Client: An aspartate in a target loop takes hydrogen bonds from both chains of my antibody Fv. The target is proteinase inhibitor I13, from flowering plants.

Target sequence: MADQCEGKDSWPELLGAQGTVAKETIESENSLVKAEIVLEGTIVPINIRRQCDRVRVWVDTDGIVTRVPTIG

Starting design: VH: EVQLVQSGAEVKKPGESLKISCKGSGYDFSESSIGWVRQMPGKGLEWMGIIYLYIDVIRYSPSFQGQVTISADKSITTAYLQWSSLKASDTAMYYCARSMRTIGRPGSDLWGQGTLVTVSS VL: DIVMTQTPLSSPVTLGQPASISCRSSQSLFIEVLGNRLSWLQQRPGQPPRLLIYEASKRASGVPDRFSGSGAGTDFTLKISRVEAEDVGVYYCMQNFENPITFGGGTKVEIK

The predicted pose of the binder on its target:
């Protein structure tokens, strides 16, 4: 099923963490995903369907995670 | 007009509590973070911790974890640093500094004037 | 914790002459997307710190162009092309690559 992603799919505990630490943590806790650091305000494509192999790690200019990282 | 104004100097005895303040004005306080920095007499700068107001997260330096409490009241655009029991080694100048959430802006671009805390018998 | 090492500890300078301050970090401060997470602060006598340079080389608002920053990774330099009397104070490098934020030990610039 295209909407069912394997493994951990949300990291609420990473809110306020350093983005680089968050990326490492995410990729270590779910080997099926690639975490991408994205600066707040960046325009990204709108996806209708969840992408199960990607987690966007939204950060501020200090590199601090500003949104709960989730698969999509 | 954009400024951080800290509370006045304090003279305290060991064991006393203290809460010092940092009031931001002229900007959107809730879209910022407030960091706290200690400068012991004649010494360099030490980061104590930070409150990220846009996500309500507080982070401490390991050296200060459990030693101080950082908090804020967004309704009066004020951040706080407090001790439950002061030690003589807490004698220092304490600065607050803000960073805006906004893309491309430098961190720690605005500093308060400092609050001198003197703890002595 | 990232250790920040500044040299020299003291830089006495004749008015109008250049000053150069080095900062080395114990690990790379470069983050893809965010650049080099290195800032320079100035603290004039009796004053709070003031941001001079961020992202290793970008001048903060209101900072004169005689201040320049360079470097990448682990090695960074602040230069003052022609020191003026108002430049007396202590200069700190600061990393915001990771918490805890850490500072160099400071470099005192003074007029001789």
């Amino acid at each position: 099923m295209a909407d069912q992603c394997e493994g951990k799919d949300s990291w609420p505990e990473l809110l306020g963490a350093q983005g680089t630490v968050a990326k490492e943590t995410i990729e270590s806790e779910n080997s099926l995903v690639k975490a991408e650091i994205v600066l707040e305000g960046t325009i990204v494509p709108i996806n209708i369907r969840r992408q199960c192999d990607r987690v966007r790690v939204w950060v501020d200019t200090d590199g601090i995670v500003t949104r709960v990282p989730t698969i999509g | 007009e954009v400024q951080l104004v800290q509370s006045g100097a304090e003279v305290k005895k060991p064991g006393e509590s203290l809460k010092i303040s940092c009031k931001g004005s002229g900007y959107d306080f809730s879209e910022s973070s407030i960091g706290w920095v200690r400068q012991m007499p004649g010494k360099g700068l030490e980061w104590m911790g930070i409150i990220y107001l846009y996500i309500d997260v507080i982070r401490y330096s390991p050296s200060f974890q459990g030693q101080v409490t950082i908090s804020a009241d967004k309704s009066i655009t004020t951040a706080y640093l407090q001790w439950s029991s002061l030690k003589a080694s807490d004698t220092a100048m304490y600065y607050c500094a803000r960073s805006m959430r906004t893309i491309g802006r430098p961190g720690s671009d605005l500093w308060g004037q400092g609050t001198l805390v003197t703890v002595s018998s | 914790d990232i250790v920040m090492t500044q040299t020299p500890l003291s830089s006495p300078v004749t008015l109008g002459q250049p000053a150069s301050i080095s900062c080395r970090s114990s690990q790379s401060l470069f983050i893809e997307v965010l650049g080099n997470r290195l800032s320079w602060l100035q603290q004039r006598p009796g004053q709070p710190p003031r941001l001079l340079i961020y992202e290793a080389s970008k001048r903060a608002s209101g900072v004169p162009d005689r201040f320049s920053g360079s470097g990448a990774g682990t090695d960074f330099t602040l230069k003052i092309s022609r020191v003026e009397a108002e430049d007396v104070g202590v200069y700190y490098c600061m990393q915001n690559f990771e918490n805890p934020i850490t500072f160099g030990g400071g470099t005192k610039v003074e007029i001789k």

Consultant: That is target D62, held by VH S99 and VL N96. VH also reaches the target's acidic D60 and E40, and its hydrophobic L15, L39 and I64. Numbering runs sequentially along each chain, and I mark binder residues VH or VL. All structures and binding changes here come from computer prediction, with no laboratory measurement.

Client: What does M to L at VH position 100 do?

Consultant: It is predicted to be harmless, but brings no gain. Either side chain only grazes target T61, so there is probably little to disturb. The parent sequence, our best so far, keeps methionine.

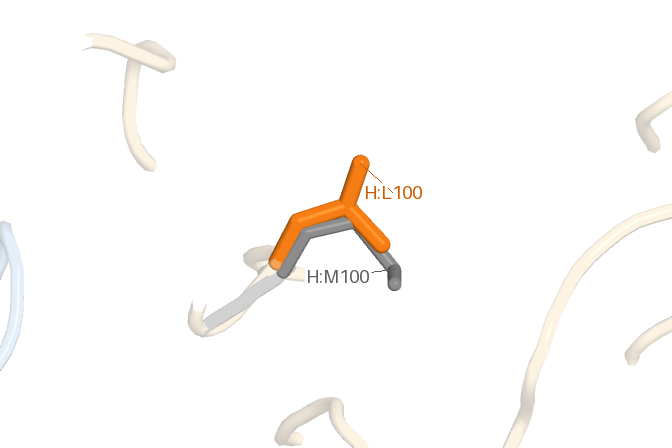
M to L at VH position 100, with the old side chain gray and the new orange; target residues, blue in close-ups, are too distant to appear. Throughout, dashed lines are the polar contacts of just the one model drawn; the text follows the consensus of the predictions, so the two can differ.

Client: What about N to D at position 96 and E to D at position 98, both in VL?

Consultant: Predicted binding is weaker. In the parent sequence, VL N96 hydrogen-bonds to target D62, and VL E98 brushes target Q18. The variant cannot be placed reliably. An acid facing D62 could be repelled, though either mutation may contribute.

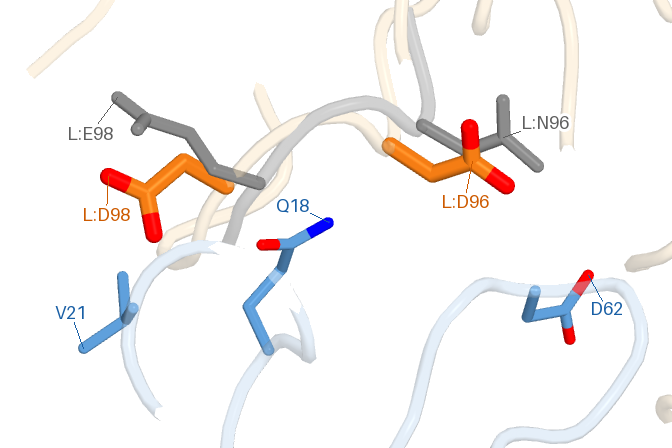
N to D at VL position 96 and E to D at VL position 98, with target Q18, V21 and D62.

Client: And in VH, Y to E at position 54 with R to Y at position 101?

Consultant: This variant comes out behind in the prediction. It replaces the tyrosine that hydrogen-bonds to target D60 and rests on T66, along with the arginine that forms a salt bridge to target E40. Its own contacts are uncertain, but a more negative binder plausibly suits this acidic surface poorly.

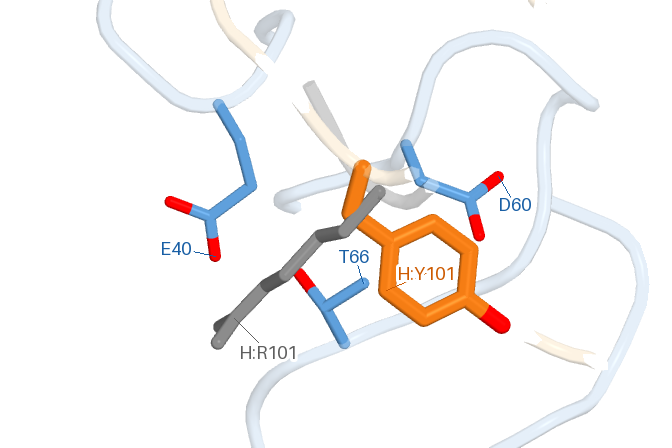
R to Y at VH position 101, overlaid on the parent's pose, with target E40, D60 and T66.

Client: How about G to P at VH position 104 and N to P at VL position 99?

Consultant: The pair is predicted to be helpful, and both enter the parent sequence. VH position 104 has no lasting target contact either way, while VL P99 still skims target I64 but leaves Q18. Elsewhere, VH R59 gains a hydrogen bond to the target's G16 backbone, and VH Y54 and R101 pack against target D60 and E40, respectively. VH S99 loses its bond to D62. Proline may steady the loops, but neither mutation can be credited alone.

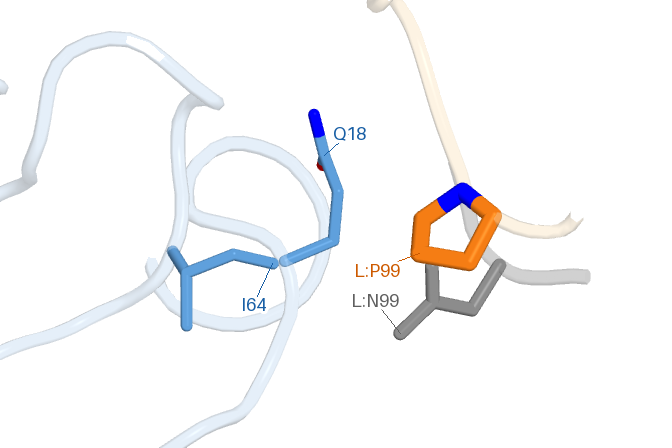
N to P at VL position 99, with target Q18 and I64.

Client: Suppose VH takes S to L at position 99 and G to R at position 107.

Consultant: That is predicted to be harmful. Old and new residues alike make only glancing contact around target T61 and D62. However, VH I103 loses its packing against target L39 and its backbone hydrogen bond with E40, suggesting that the added bulk shifts CDR-H3.

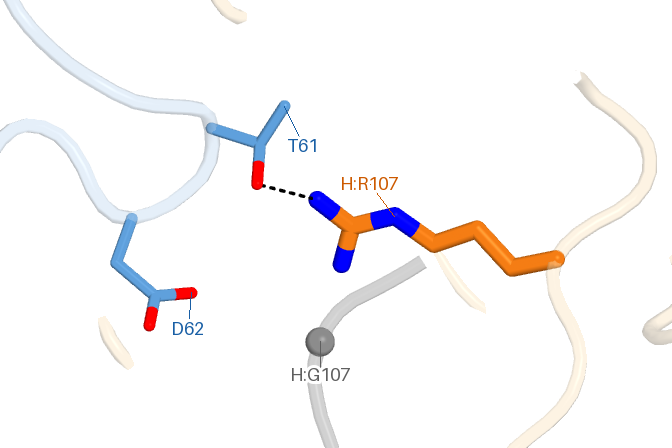
G to R at VH position 107, with the old binder overlaid on the new pose beside target T61 and D62.

Client: What happens with Y to R at position 52 and V to Y at position 57 in VH?

Consultant: Predicted binding is much stronger, and this becomes the parent sequence. VH R52 lies against target I64 as the tyrosine does, and adds salt bridges to target D60 and D62. VH Y57 rests on target G16, which valine scarcely reaches. The VH M100 backbone also gains a hydrogen bond to target T61. Charge pairing and fuller packing are both plausible causes, and their shares are unknown.

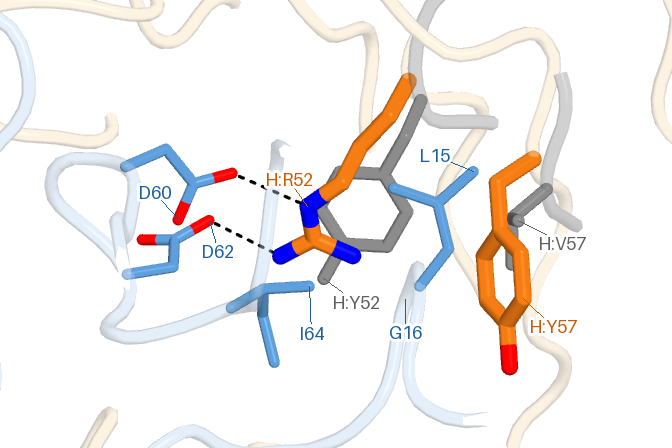
Y to R at VH position 52 and V to Y at VH position 57, with target L15, G16, D60, D62 and I64.

Client: And Y to F at position 54 with R to K at position 101, again in VH?

Consultant: The variant falls far behind in the prediction. VH F54 still packs against target D60 and T66, but lacks the hydroxyl that bonds to D60. VH K101 stays against target E40 without the salt bridge, adding contact with T66 and a backbone bond to T61. This pair alone cannot tell us which loss matters.

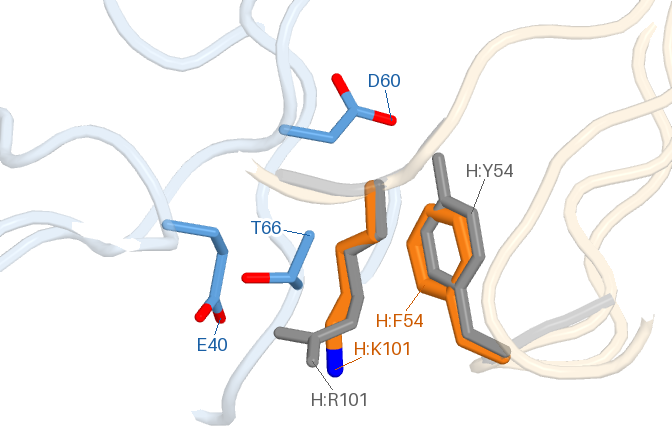
Y to F at VH position 54 and R to K at VH position 101, with target E40, D60 and T66.

Client: How does I to H at VL position 31 fare?

Consultant: Predicted binding is much weaker. Isoleucine sits against T20 in the target's helix, whereas histidine meets I37 in a strand, as VL V33 now does too. The more polar ring may settle CDR-L1 less favorably, but the contacts do not explain so large a drop.

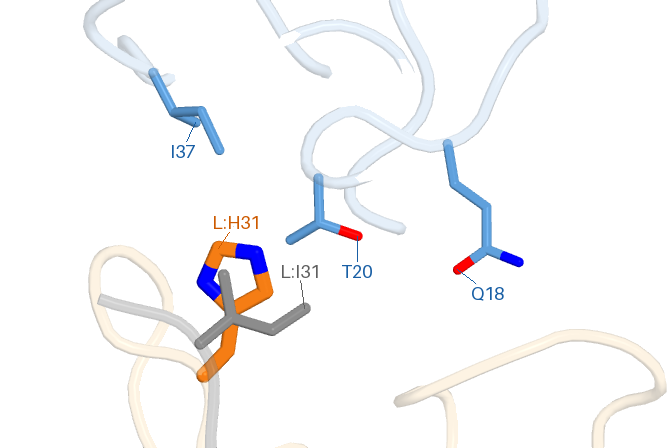
I to H at VL position 31, with target Q18, T20 and I37.

Client: What about R to E at VH position 101?

Consultant: It is predicted to be very harmful. The positive partner of target E40 becomes negative, and no dependable bound arrangement emerges. Repulsion from the target's acids is the likely reason.

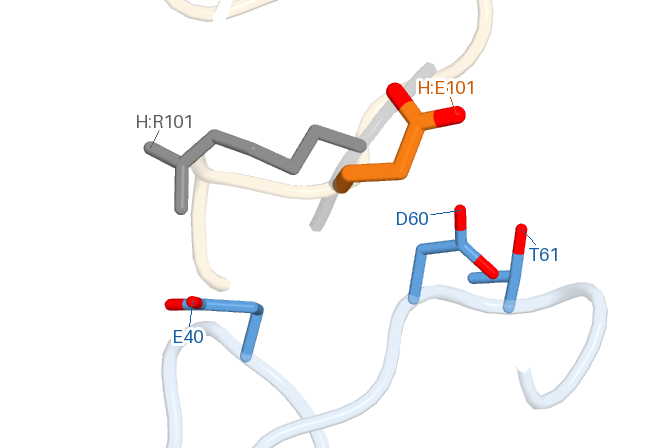
R to E at VH position 101, with target E40, D60 and T61.

Client: And I to L at VH position 103 with N to H at VL position 96?

Consultant: Together they come out far behind in the prediction. Leucine keeps contact with target L39, but gives up G41 and the backbone bond with E40. VH T102 leaves G41 too. Histidine only brushes target D62, where asparagine makes a hydrogen bond. Either loop could account for the setback.

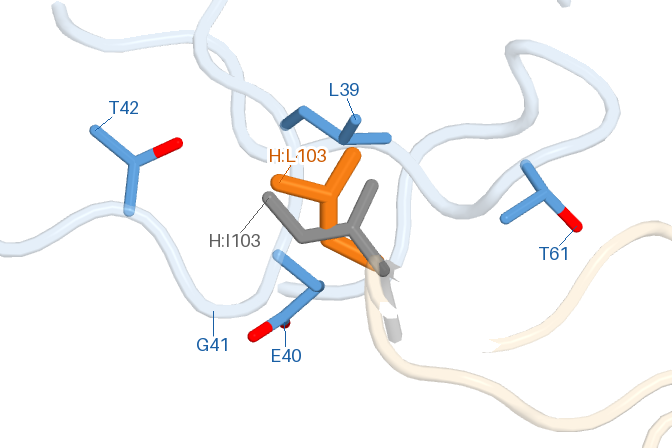
I to L at VH position 103, with target L39, E40, G41, T42 and T61.

Client: What does R to K at VH position 101 do by itself?

Consultant: Predicted binding is about unchanged, and the parent sequence keeps arginine. Lysine again trades the salt bridge with target E40 for packing on T66 and a backbone bond to T61. It also avoids arginine's closeness to the like-charged target R67. That salt bridge therefore looks dispensable, which points to the missing VH Y54 hydroxyl as the main cost when lysine and phenylalanine come together.

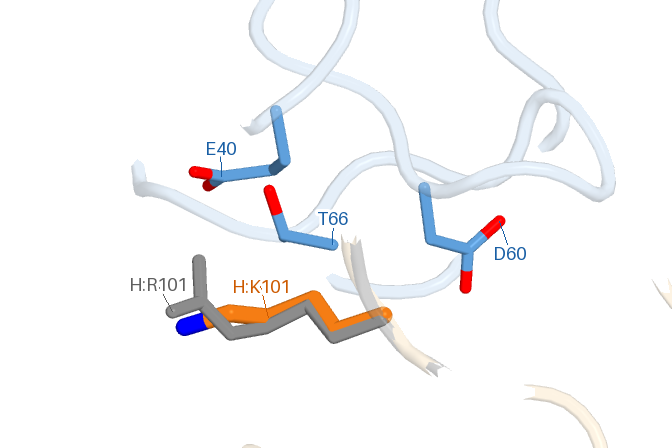
R to K at VH position 101, with target E40, D60 and T66.

Client: Consider R to W at position 52 and S to E at position 99 in VH.

Consultant: Binding is predicted to be much weaker. Tryptophan cannot form arginine's salt bridges to target D60 and D62, and glutamate puts an acid where serine lightly touches T61 and D62. Both could spoil the charge match, though the variant's placement is too uncertain to show new contacts.

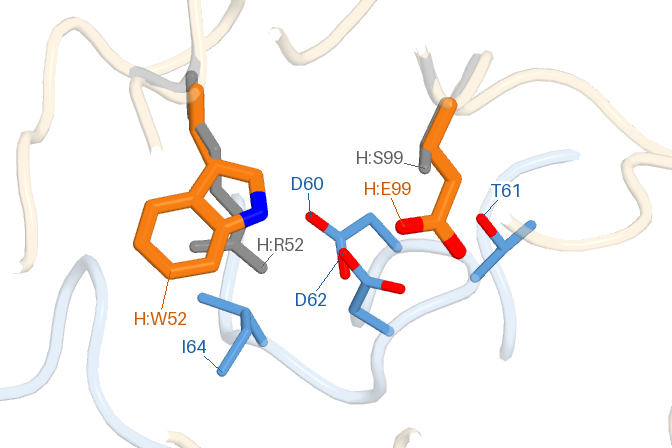
R to W at VH position 52 and S to E at VH position 99, overlaid on the parent's pose, with target D60, T61, D62 and I64.

Client: How about I to Y at VL position 101?

Consultant: This variant comes out ahead in the prediction and becomes the parent sequence. Isoleucine makes no consistent target contact, while the longer tyrosine reaches target D62, perhaps filling spare room. VL N96 gains a hydrogen bond to the target's T61 backbone as VH M100 loses its bond to that residue. VH I55 and VL P99 also settle against target L15 and Q18, respectively.

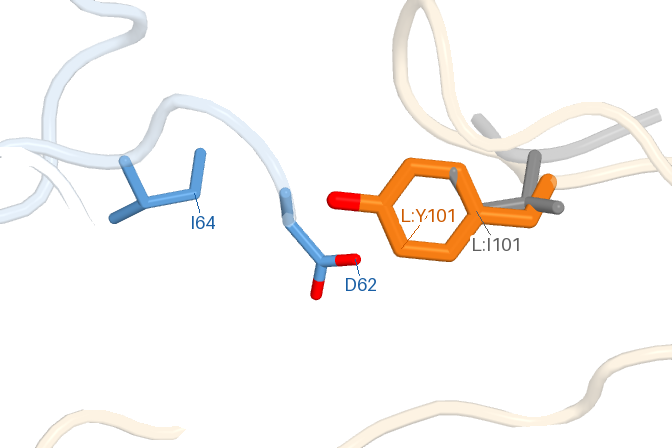
I to Y at VL position 101, with target D62 and I64.

Client: And I to L at VH position 55 with L to F at VL position 34?

Consultant: The combination is predicted to be very harmful. In the parent sequence, VH I55 lies against target L15 and T66, and VL L34 against target L39. The variant has no trustworthy pose. Both replacements stay hydrophobic, so shape may be the trouble at one or both positions.

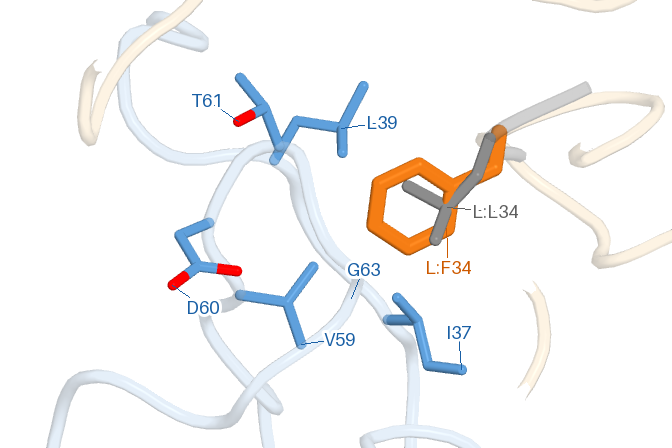
L to F at VL position 34, with target residues including I37, L39 and V59.

Client: What does T to I at VH position 102 give?

Consultant: Weaker predicted binding, so threonine stays. Both side chains pack against target E40 and G41, and VL L34 even gains contact with target V59. The contacts leave this result unexplained.

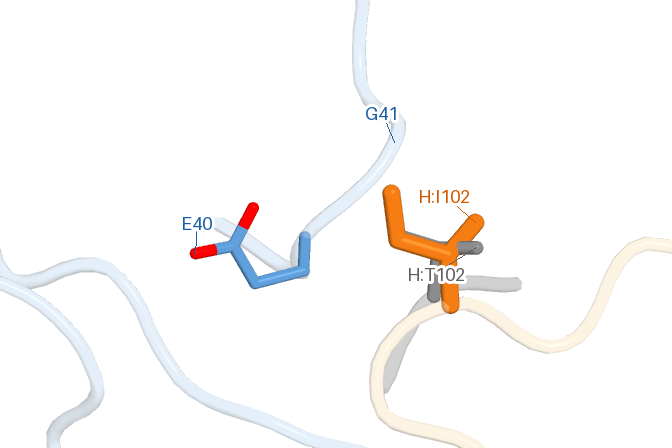
T to I at VH position 102, with target E40 and G41.

Client: Which design is best overall?

Consultant: The one carrying VH R52, Y57 and P104 with VL P99 and Y101. Its predicted binding is much stronger than the starting design's, and its interface is modelled with confidence.

Final design: VH: EVQLVQSGAEVKKPGESLKISCKGSGYDFSESSIGWVRQMPGKGLEWMGIIRLYIDYIRYSPSFQGQVTISADKSITTAYLQWSSLKASDTAMYYCARSMRTIPRPGSDLWGQGTLVTVSS VL: DIVMTQTPLSSPVTLGQPASISCRSSQSLFIEVLGNRLSWLQQRPGQPPRLLIYEASKRASGVPDRFSGSGAGTDFTLKISRVEAEDVGVYYCMQNFEPPYTFGGGTKVEIK

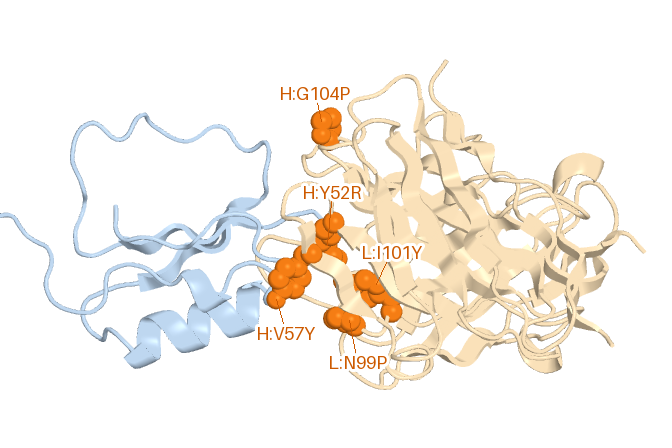
The final complex, with the target pale blue, the binder pale orange and side chains that differ from the start as orange spheres.

Client: So what does this target want from a binder?

Consultant: The predictions favor surrounding target D60 and D62 with positive charge, hydrogen-bond donors and close packing: arginine at VH 52, tyrosine with its hydroxyl at VH 54, asparagine at VL 96 and tyrosine at VL 101. Facing target E40, VH 101 can be arginine or lysine.

Around that core, they favor tyrosine at VH 57 over target L15 and G16, prolines at VH 104 and VL 99, and keeping VH I55, T102 and I103 and VL I31 and L34. Several of these preferences, including VH R52, rest on paired mutations, so they are less certain individually.

They disfavor new acids near target E40, D60 or D62, and added bulk at VH 99 and 107 together. Even mild hydrophobic swaps at the packing positions deserve caution, because the modelled fit appears to depend on shape as well as charge.